Biochemist: What are the two sequences?

Structural biologist: The target is acyl-CoA:diacylglycerol acyltransferase from Pseudomonadota, possibly just one domain: MSHTSGTNRRTTLKAIAGAGALAALPAALHAQTAPGRFIEYSNVAALGLPDQRLTIWLPPDYDAGTGRFRVLYMHDAQNLFDPALSNFNKVWAADRAMLNHADAHGEDPWIIIGIWSPGEDRYRQYMPRSAYDAAGPVLRAKMDQFGNGKPIVSREYIDWIAGTLRPWVNRSFRTLTARDDTAIVGSSMGGLISLYAFLEYPAIFGRAGCVSTHWPAIAPQSVDATDPEVLDIWQNLLTTQLGETDGRRLWFDHGTATLDAFYPPYQRAIDTLMQGSGWERGSEWESRVYPGAEHEENAWAARLPEIYDWVLG

The starting minibinder is: MKLKTRTLNYKGKTYKESYIEDGHASLKKLAKKAGISYPMVYMIFMFQTKFPELNFSVEMTTEEID

Co-folded model of the target and the binder:
């Protein structure tokens, strides 16, 4: 279990000093981020995991009032807010989209808990352990290669979010804490790990967004067909774990270009499964295709208003 | 101003591409130089996977420039 209470003041100072040094960044970058306050936590110890890094965004009204806020967990936080920190100099602009969403609906914005991906440990942290355990030896060997020969730790990661990070967030910030006040969203492998958390913790995450979900799990070979073993694994996990919706919300999407070009046959099969699941499309689950969209942050930013409208609305 | 350079190593050859603004376009050019599909190079970079037996990796460095 990681305690960060003693480091909050120093993390705030690091964020201010870091922002002060990065405040020499063009004013346009800071002027393009939405109002509100960012808090940075580095080197967060998490049992059985690489050290974690958090970027937390508090909406502007957080400091101006005493209200409580719903909480959105997002993976790959380096790509959420600041292009200078991002993998490709492109971002979701998750903070700006959240303020626009809140304004359009006349609601409070959500707090965003951004969890940075852990570099070379990203695949092994985000590949659902239940899928890895179900894999035969050839598929498992390929997963091991993408994980750099290290153990899959996605179980530890979602357990840390649910059992350590979330309780700390709820104690440290003014949050609403019901299942329906708690959402988890990510893209690519972040889509898979969001799904895994949603299925394993149905009492905690009432809402999940799986964006450009990397259903192939490894390197895909065909734009026209699935790997039947890989698809069977996901279908079996959903069949056994979806259960009753009980008012929960599950979103899927993908584009059709670059890596997303491989996703349509997988997502069609998953959509067919969801259609037979007893979950109501439109209210409890949704699946959208974005023709021409690439597997990249600009495409995700462009559709984030629709994702927020459905997942958080 | 920061210049970012990606270095793709593959089967004993090294390929480089640099950029200031558009990291996706730069990575597409790098994949083309190496004759490897862009989705594969993207995955190797994003997963930070290293295949030592193939000398296959994609790395990034940052350099301040005037």
């Amino acid at each position: 279990m990681s305690h960060t209470s003693g480091t909050n003041r120093r993390t705030t100072l690091k964020a201010i000093a870091g922002a002060g040094a990065l405040a020499a960044l063009p004013a346009a970058l800071h002027a393009q981020t939405a109002p509100g306050r960012f808090i940075e936590y580095s080197n967060v110890a998490a049992l059985g995991l690489p050290d974690q890094r958090l970027t937390i965004w508090l909406p502007p009204d957080y400091d101006a009032g005493t209200g409580r806020f719903r909480v959105l967990y997002m993976h790959d936080a380096q790509n959420l807010f600041d292009p200078a920190l991002s993998n490709f100099n492109k971002v979701w602009a998750a903070d700006r989209a959240m303020l626009n969403h809140a304004d359009a609906h006349g609601e409070d914005p959500w707090i965003i808990i951004g969890i940075w991906s852990p570099g070379e440990d990203r695949y092994r942290q985000y590949m659902p352990r239940s899928a890895y355990d179900a894999a035969g030896p050839v598929l498992r060997a390929k997963m091991d290669q993408f994980g750099n020969g290290k153990p899959i730790v996605s179980r530890e990661y979602i357990d840390w979010i649910a059992g350590t990070l979330r309780p700390w967030v709820n104690r440290s910030f003014r949050t609403l804490t019901a299942r329906d006040d708690t959402a988890i969203v990510g893209s690519s492998m972040g889509g898979l790990i969001s799904l895994y958390a949603f299925l394993e913790y149905p009492a905690i995450f009432g809402r999940a967004g799986c964006v450009s979900t990397h259903w192939p799990a490894i390197a895909p070979q065909s734009v026209d067909a699935t790997d039947p073993e890989v698809l069977d694994i996901w279908q079996n996990l959903l069949t056994t774990q979806l259960g009753e919706t009980d008012g929960r919300r599950l979103w899927f999407d993908h584009g059709t270009a670059t890596l997303d070009a491989f996703y349509p046959p997988y997502q069609r099969a998953i959509d067919t499964l969801m259609q037979g699941s007893g979950w109501e499309r439109g209210s409890e689950w949704e699946s959208r295709v974005y023709p021409g969209a690439e597997h990249e942050e600009n495409a995700w930013a462009a559709r984030l208003p629709e994702i927020y409208d459905w997942v958080l609305g | 101003m920061k210049l970012k350079t990606r270095t793709l190593n593959y089967k004993g050859k090294t390929y480089k591409e640099s950029y200031i603004e558009d990291g996706h376009a730069s990575l597409k050019k790098l994949a083309k130089k190496a004759g490897i599909s862009y989705p594969m190079v993207y995955m190797i970079f994003m997963f930070q996977t290293k295949f030592p037996e193939l000398n296959f990796s994609v790395e990034m460095t940052t350099e301040e420039i005037d």

Biochemist: Where does it sit?

Structural biologist: Its first helix lies against the target's F88 loop and acidic E294, E296 and E297. Its second runs past the target's L259 toward Y123 and F146. Every structure and outcome here is a model's prediction, untested by experiment.

Biochemist: What does the first round, E21D/Q48Y, do in the binder's loops?

Structural biologist: The modelled interface deteriorates sharply, and the binder cannot be placed reliably. Originally, E21's backbone hydrogen-bonds to the target's N89, while Q48 fits against the target's G119 and E120 and bonds to E120's backbone. Tyrosine may be too bulky there, but this pair cannot establish that.

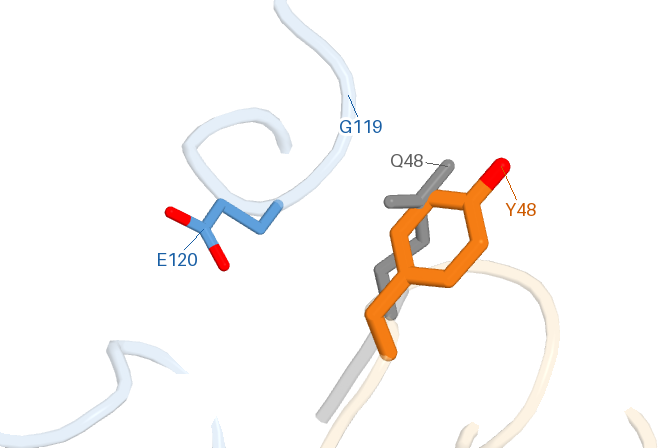
Q48Y beside target G119 and E120, with the old side chain gray, the new one orange and target residues blue. Dashes in these pictures mark polar contacts in a single prediction; a bond that most other predictions lack is treated as absent in the text.

Biochemist: And H24V/L27Y, in the first helix?

Structural biologist: Predicted binding is much weaker, again without a trustworthy pose. Both original residues touch the target's F88, and H24 also hydrogen-bonds to its E297. Valine cannot make that bond, and tyrosine might crowd F88.

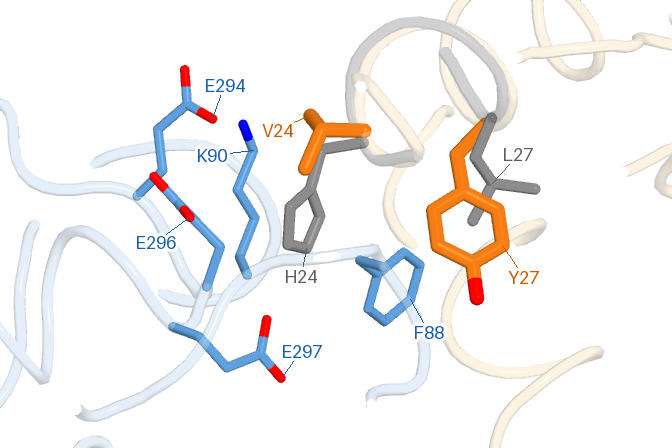
H24V/L27Y laid onto the earlier pose, near target F88, K90 and E297.

Biochemist: What about the conservative I20L/K28R?

Structural biologist: Computed binding goes down. Loop residue L20 gains a backbone hydrogen bond to the target's N89, and R28 keeps the first helix's salt bridge to target E294, so the contacts don't explain the decline.

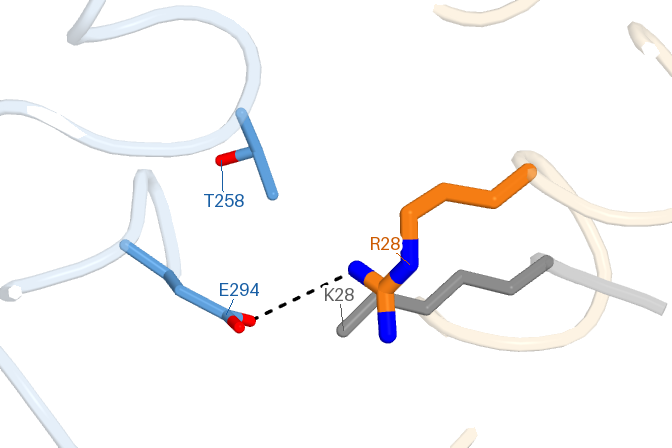
K28R with target T258 and E294.

Biochemist: F47M, at the end of the second helix?

Structural biologist: The modelled interface improves, making this the incumbent. Phenylalanine rests against the target's Y123, F146 and M189; methionine trades F146 for R122. A flexible chain may fit this pocket more comfortably than a rigid ring.

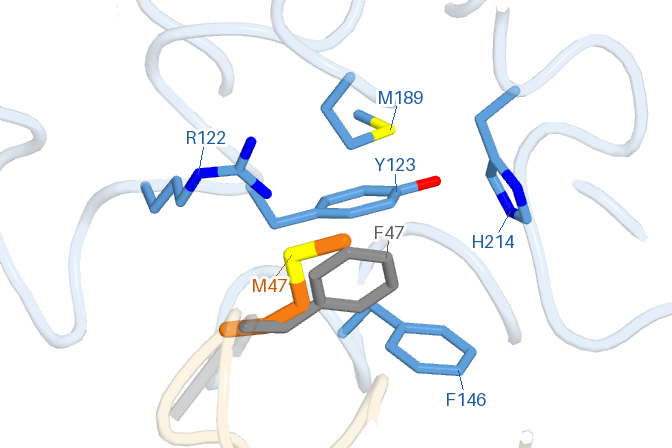
F47M among target R122, Y123, F146 and M189.

Biochemist: How does R6Y/K28M fare?

Structural biologist: It is expected to reduce affinity. On the first strand, Y6 preserves arginine's contact with target F88 and its hydrogen bond to N87's backbone. M28 touches the target's T258 but forfeits the E294 salt bridge, a plausible cost, although other contacts shift too.

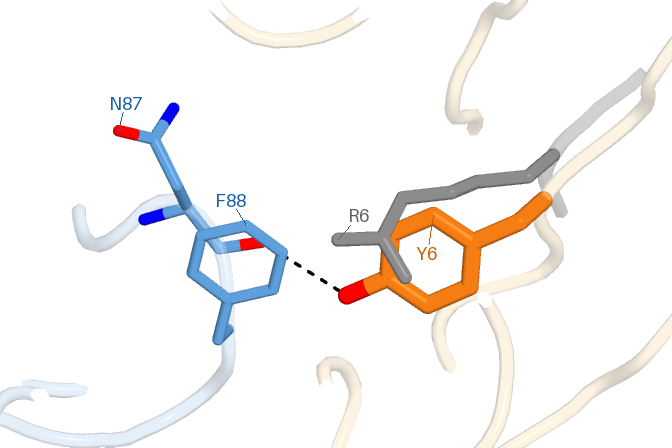
R6Y beside target N87 and F88.

Biochemist: And R6F by itself?

Structural biologist: Predicted binding is stronger, so F6 joins M47 in the incumbent. The bond to the target's N87 goes, but contact with F88 stays, and the binder's K4 and Y19 gain contacts with target N89. Ring-against-ring packing may be worth more here than the lost bond.

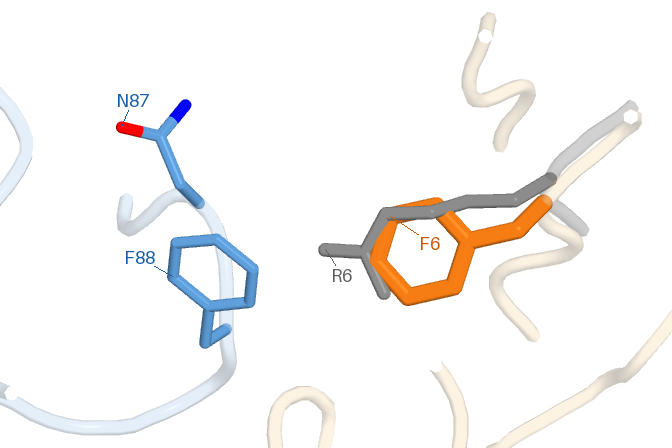
R6F beside target N87 and F88.

Biochemist: What happens with P39R, early in the second helix?

Structural biologist: Computed binding falls. Arginine keeps proline's contacts with the target's L259 and F262 and adds a hydrogen bond to P220's backbone. That may not repay the cost of bringing a charge into a greasy patch.

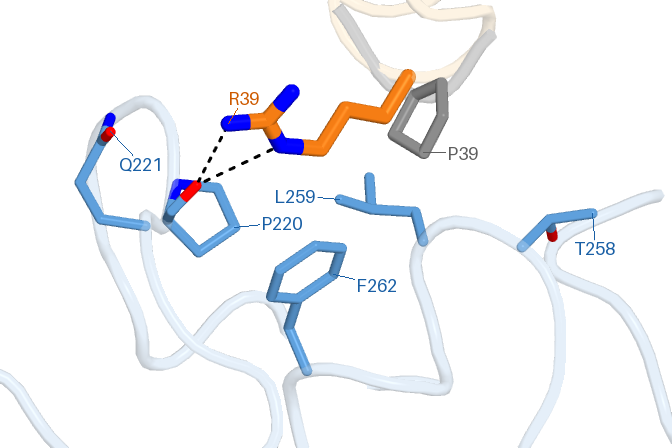
P39R near target P220, L259 and F262.

Biochemist: D22K/F45D?

Structural biologist: The modelled interface deteriorates badly, leaving no dependable pose. In the incumbent, loop residue D22 lies against the target's K90, and F45, in the second helix, against its N87 and F88. The swaps could put like charges together and replace aromatic packing with an acid; either might hurt.

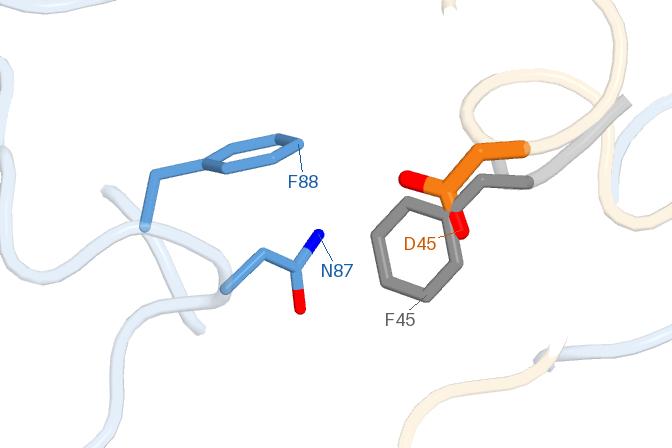
F45D with target N87 and F88.

Biochemist: Back in the first helix, what about H24F/K28A?

Structural biologist: Expected affinity drops steeply. F24 still touches the target's F88 and E296 but cannot hydrogen-bond to E297, and A28 loses the E294 salt bridge. This acidic patch probably needs polar partners, though the two losses can't be separated.

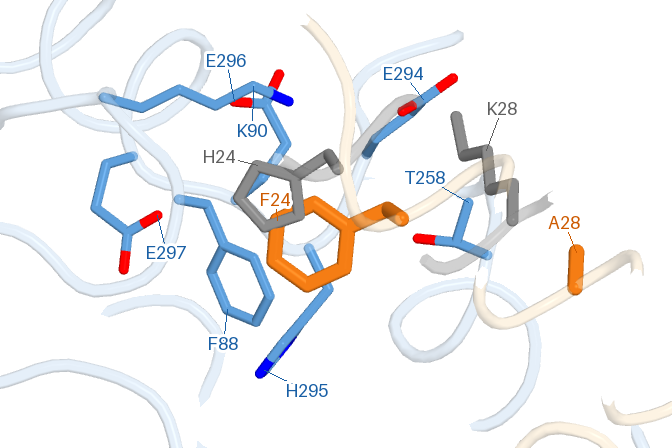
H24F/K28A near target F88, E294, E296 and E297.

Biochemist: What does E21D do alone?

Structural biologist: Predicted binding is essentially unchanged, and the incumbent stays. Either acid only grazes the target's F88, N89 and K90. That points toward Q48Y as the trouble in round one, although the surrounding design has since changed.

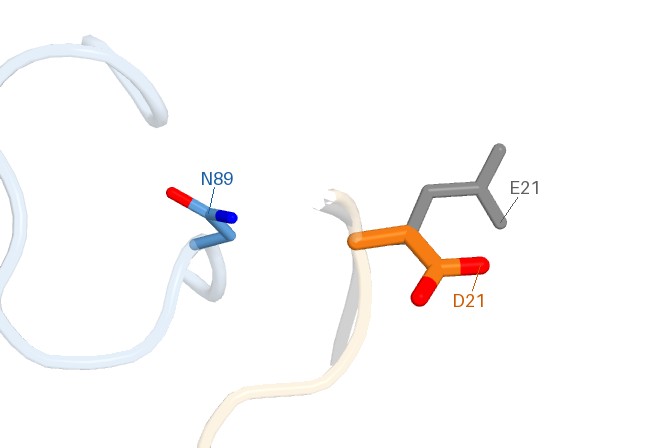
E21D beside target N89.

Biochemist: And next door, D22P?

Structural biologist: Computed binding goes down a long way. Proline touches the target's F88 instead of K90, and the binder's K4 loses its hydrogen bonds to target A84, S86 and N89. Removing the charge and stiffening the loop may both disturb this edge.

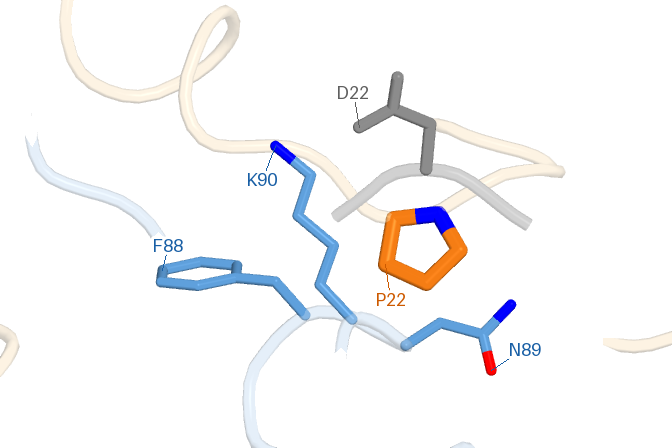
D22P near target F88, N89 and K90.

Biochemist: How about E21L/F45L?

Structural biologist: Predicted binding is far weaker. L21 gains a backbone bond to the target's N89, but the binder's K4 and Y19 lose their hold on that residue. L45 keeps target F88 and loses N87. Leucine may cover this loop less well than phenylalanine, but neither swap is isolated.

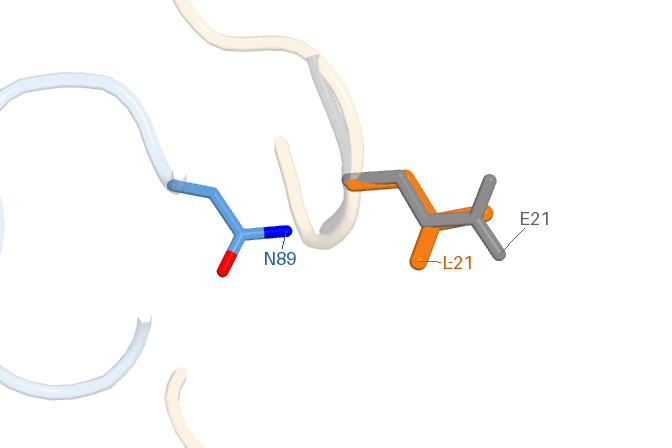
E21L beside target N89.

Biochemist: K28R/E53S?

Structural biologist: The pair is expected to reduce affinity. R28 maintains the bridge to target E294, loop residue 53 loses its faint touch on target Q145, and the binder's M46 leaves target R122. Both designs carrying R28 decline, hinting that lysine fits better, but each includes another swap.

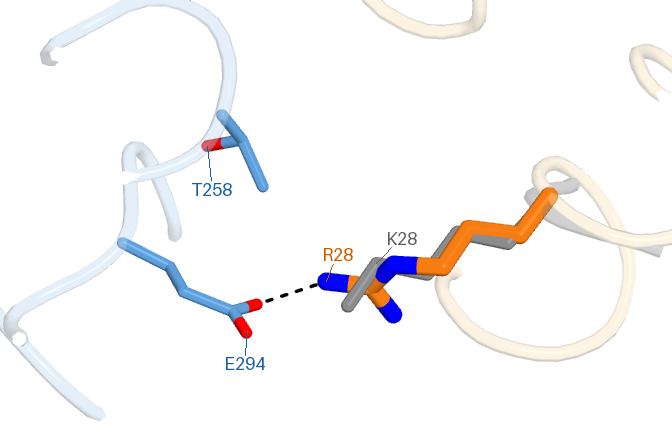
K28R with target T258 and E294.

Biochemist: What comes of M47N/F51I?

Structural biologist: Computed binding goes up, and both swaps enter the incumbent. N47 gives up the target's M189, keeps Y123 and hydrogen-bonds to R122. In the following loop, I51 touches target Q145 as phenylalanine does. The binder's P39, M40 and M43 also find new partners. An amide suits a neighbouring arginine, but the credit belongs to the pair.

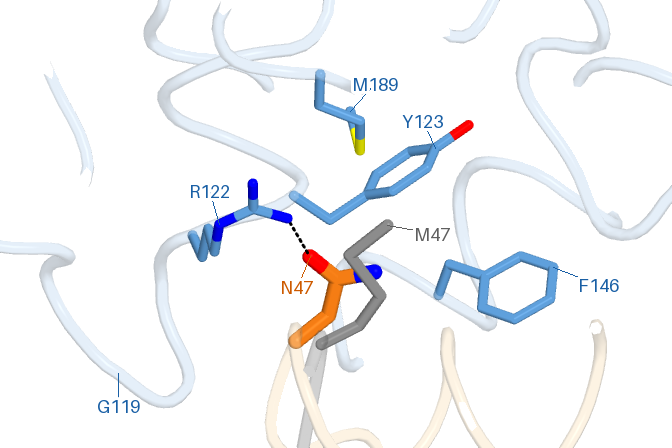
M47N among target R122, Y123 and M189.

Biochemist: Y19H, on the second strand?

Structural biologist: The modelled interface is about as good as before, so Y19 stays. Histidine retains contact with target F88 and hydrogen-bonds to N89 instead of N87's backbone. Either polar ring seems to serve.

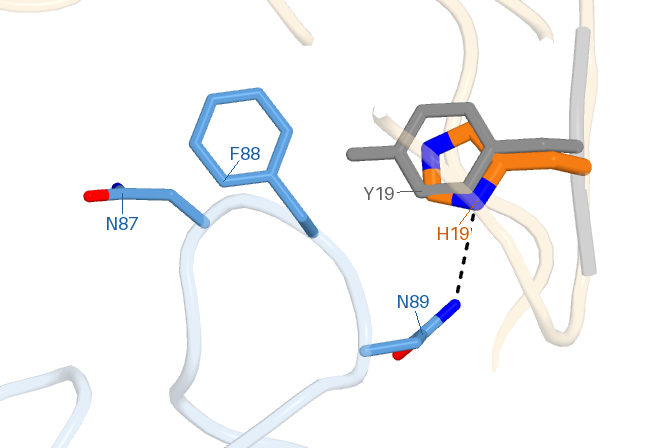
Y19H with target N87, F88 and N89.

Biochemist: And P39M?

Structural biologist: Expected affinity holds level, and the incumbent keeps proline. Methionine touches the target's P220 and L259 but not F262. Set beside arginine's result, this suggests that staying nonpolar matters more than the exact shape.

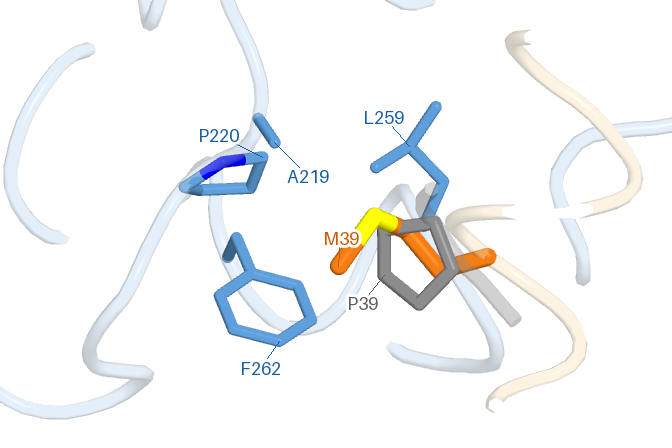
P39M near target P220, L259 and F262.

Biochemist: Which design is best overall?

Structural biologist: The one carrying R6F/F47N/F51I. Its predicted binding is much stronger than the starting design's, and its interface is modelled with confidence: MKLKTFTLNYKGKTYKESYIEDGHASLKKLAKKAGISYPMVYMIFMNQTKIPELNFSVEMTTEEID

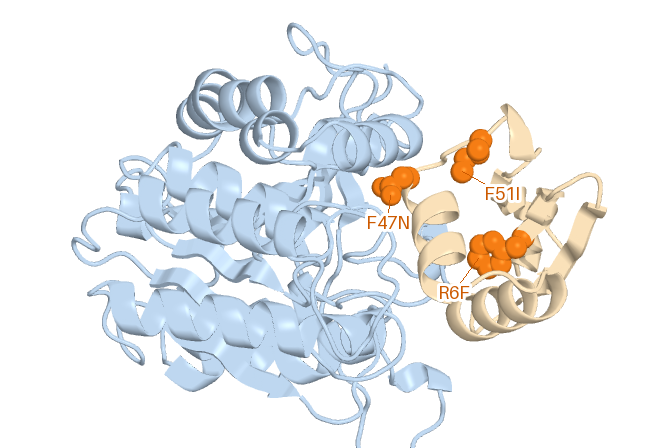
The final complex, with the target pale blue, the binder pale orange and side chains that differ from the start as orange spheres.

Biochemist: So what does this target want from a binder?

Structural biologist: The predictions favor surrounding the target's F88 with rings and nonpolar chains, here the binder's F6, Y19, L27, Y42, F45 and M46. The binder's H24 and K28 supply a hydrogen bond and a positive charge to the acidic patch, while its D22 sits by the target's K90.

Along the second helix, they favor a nonpolar residue at 39, with M40 and M43 covering the target's F146 and A219. At 47, methionine does better than phenylalanine, and asparagine does better still when paired with I51.

They disfavor arginine at 39 and proline at 22. With less certainty, since those swaps come in pairs, they also argue against stripping the polar groups from 24 and 28, replacing F45, or putting a bulky ring at 48.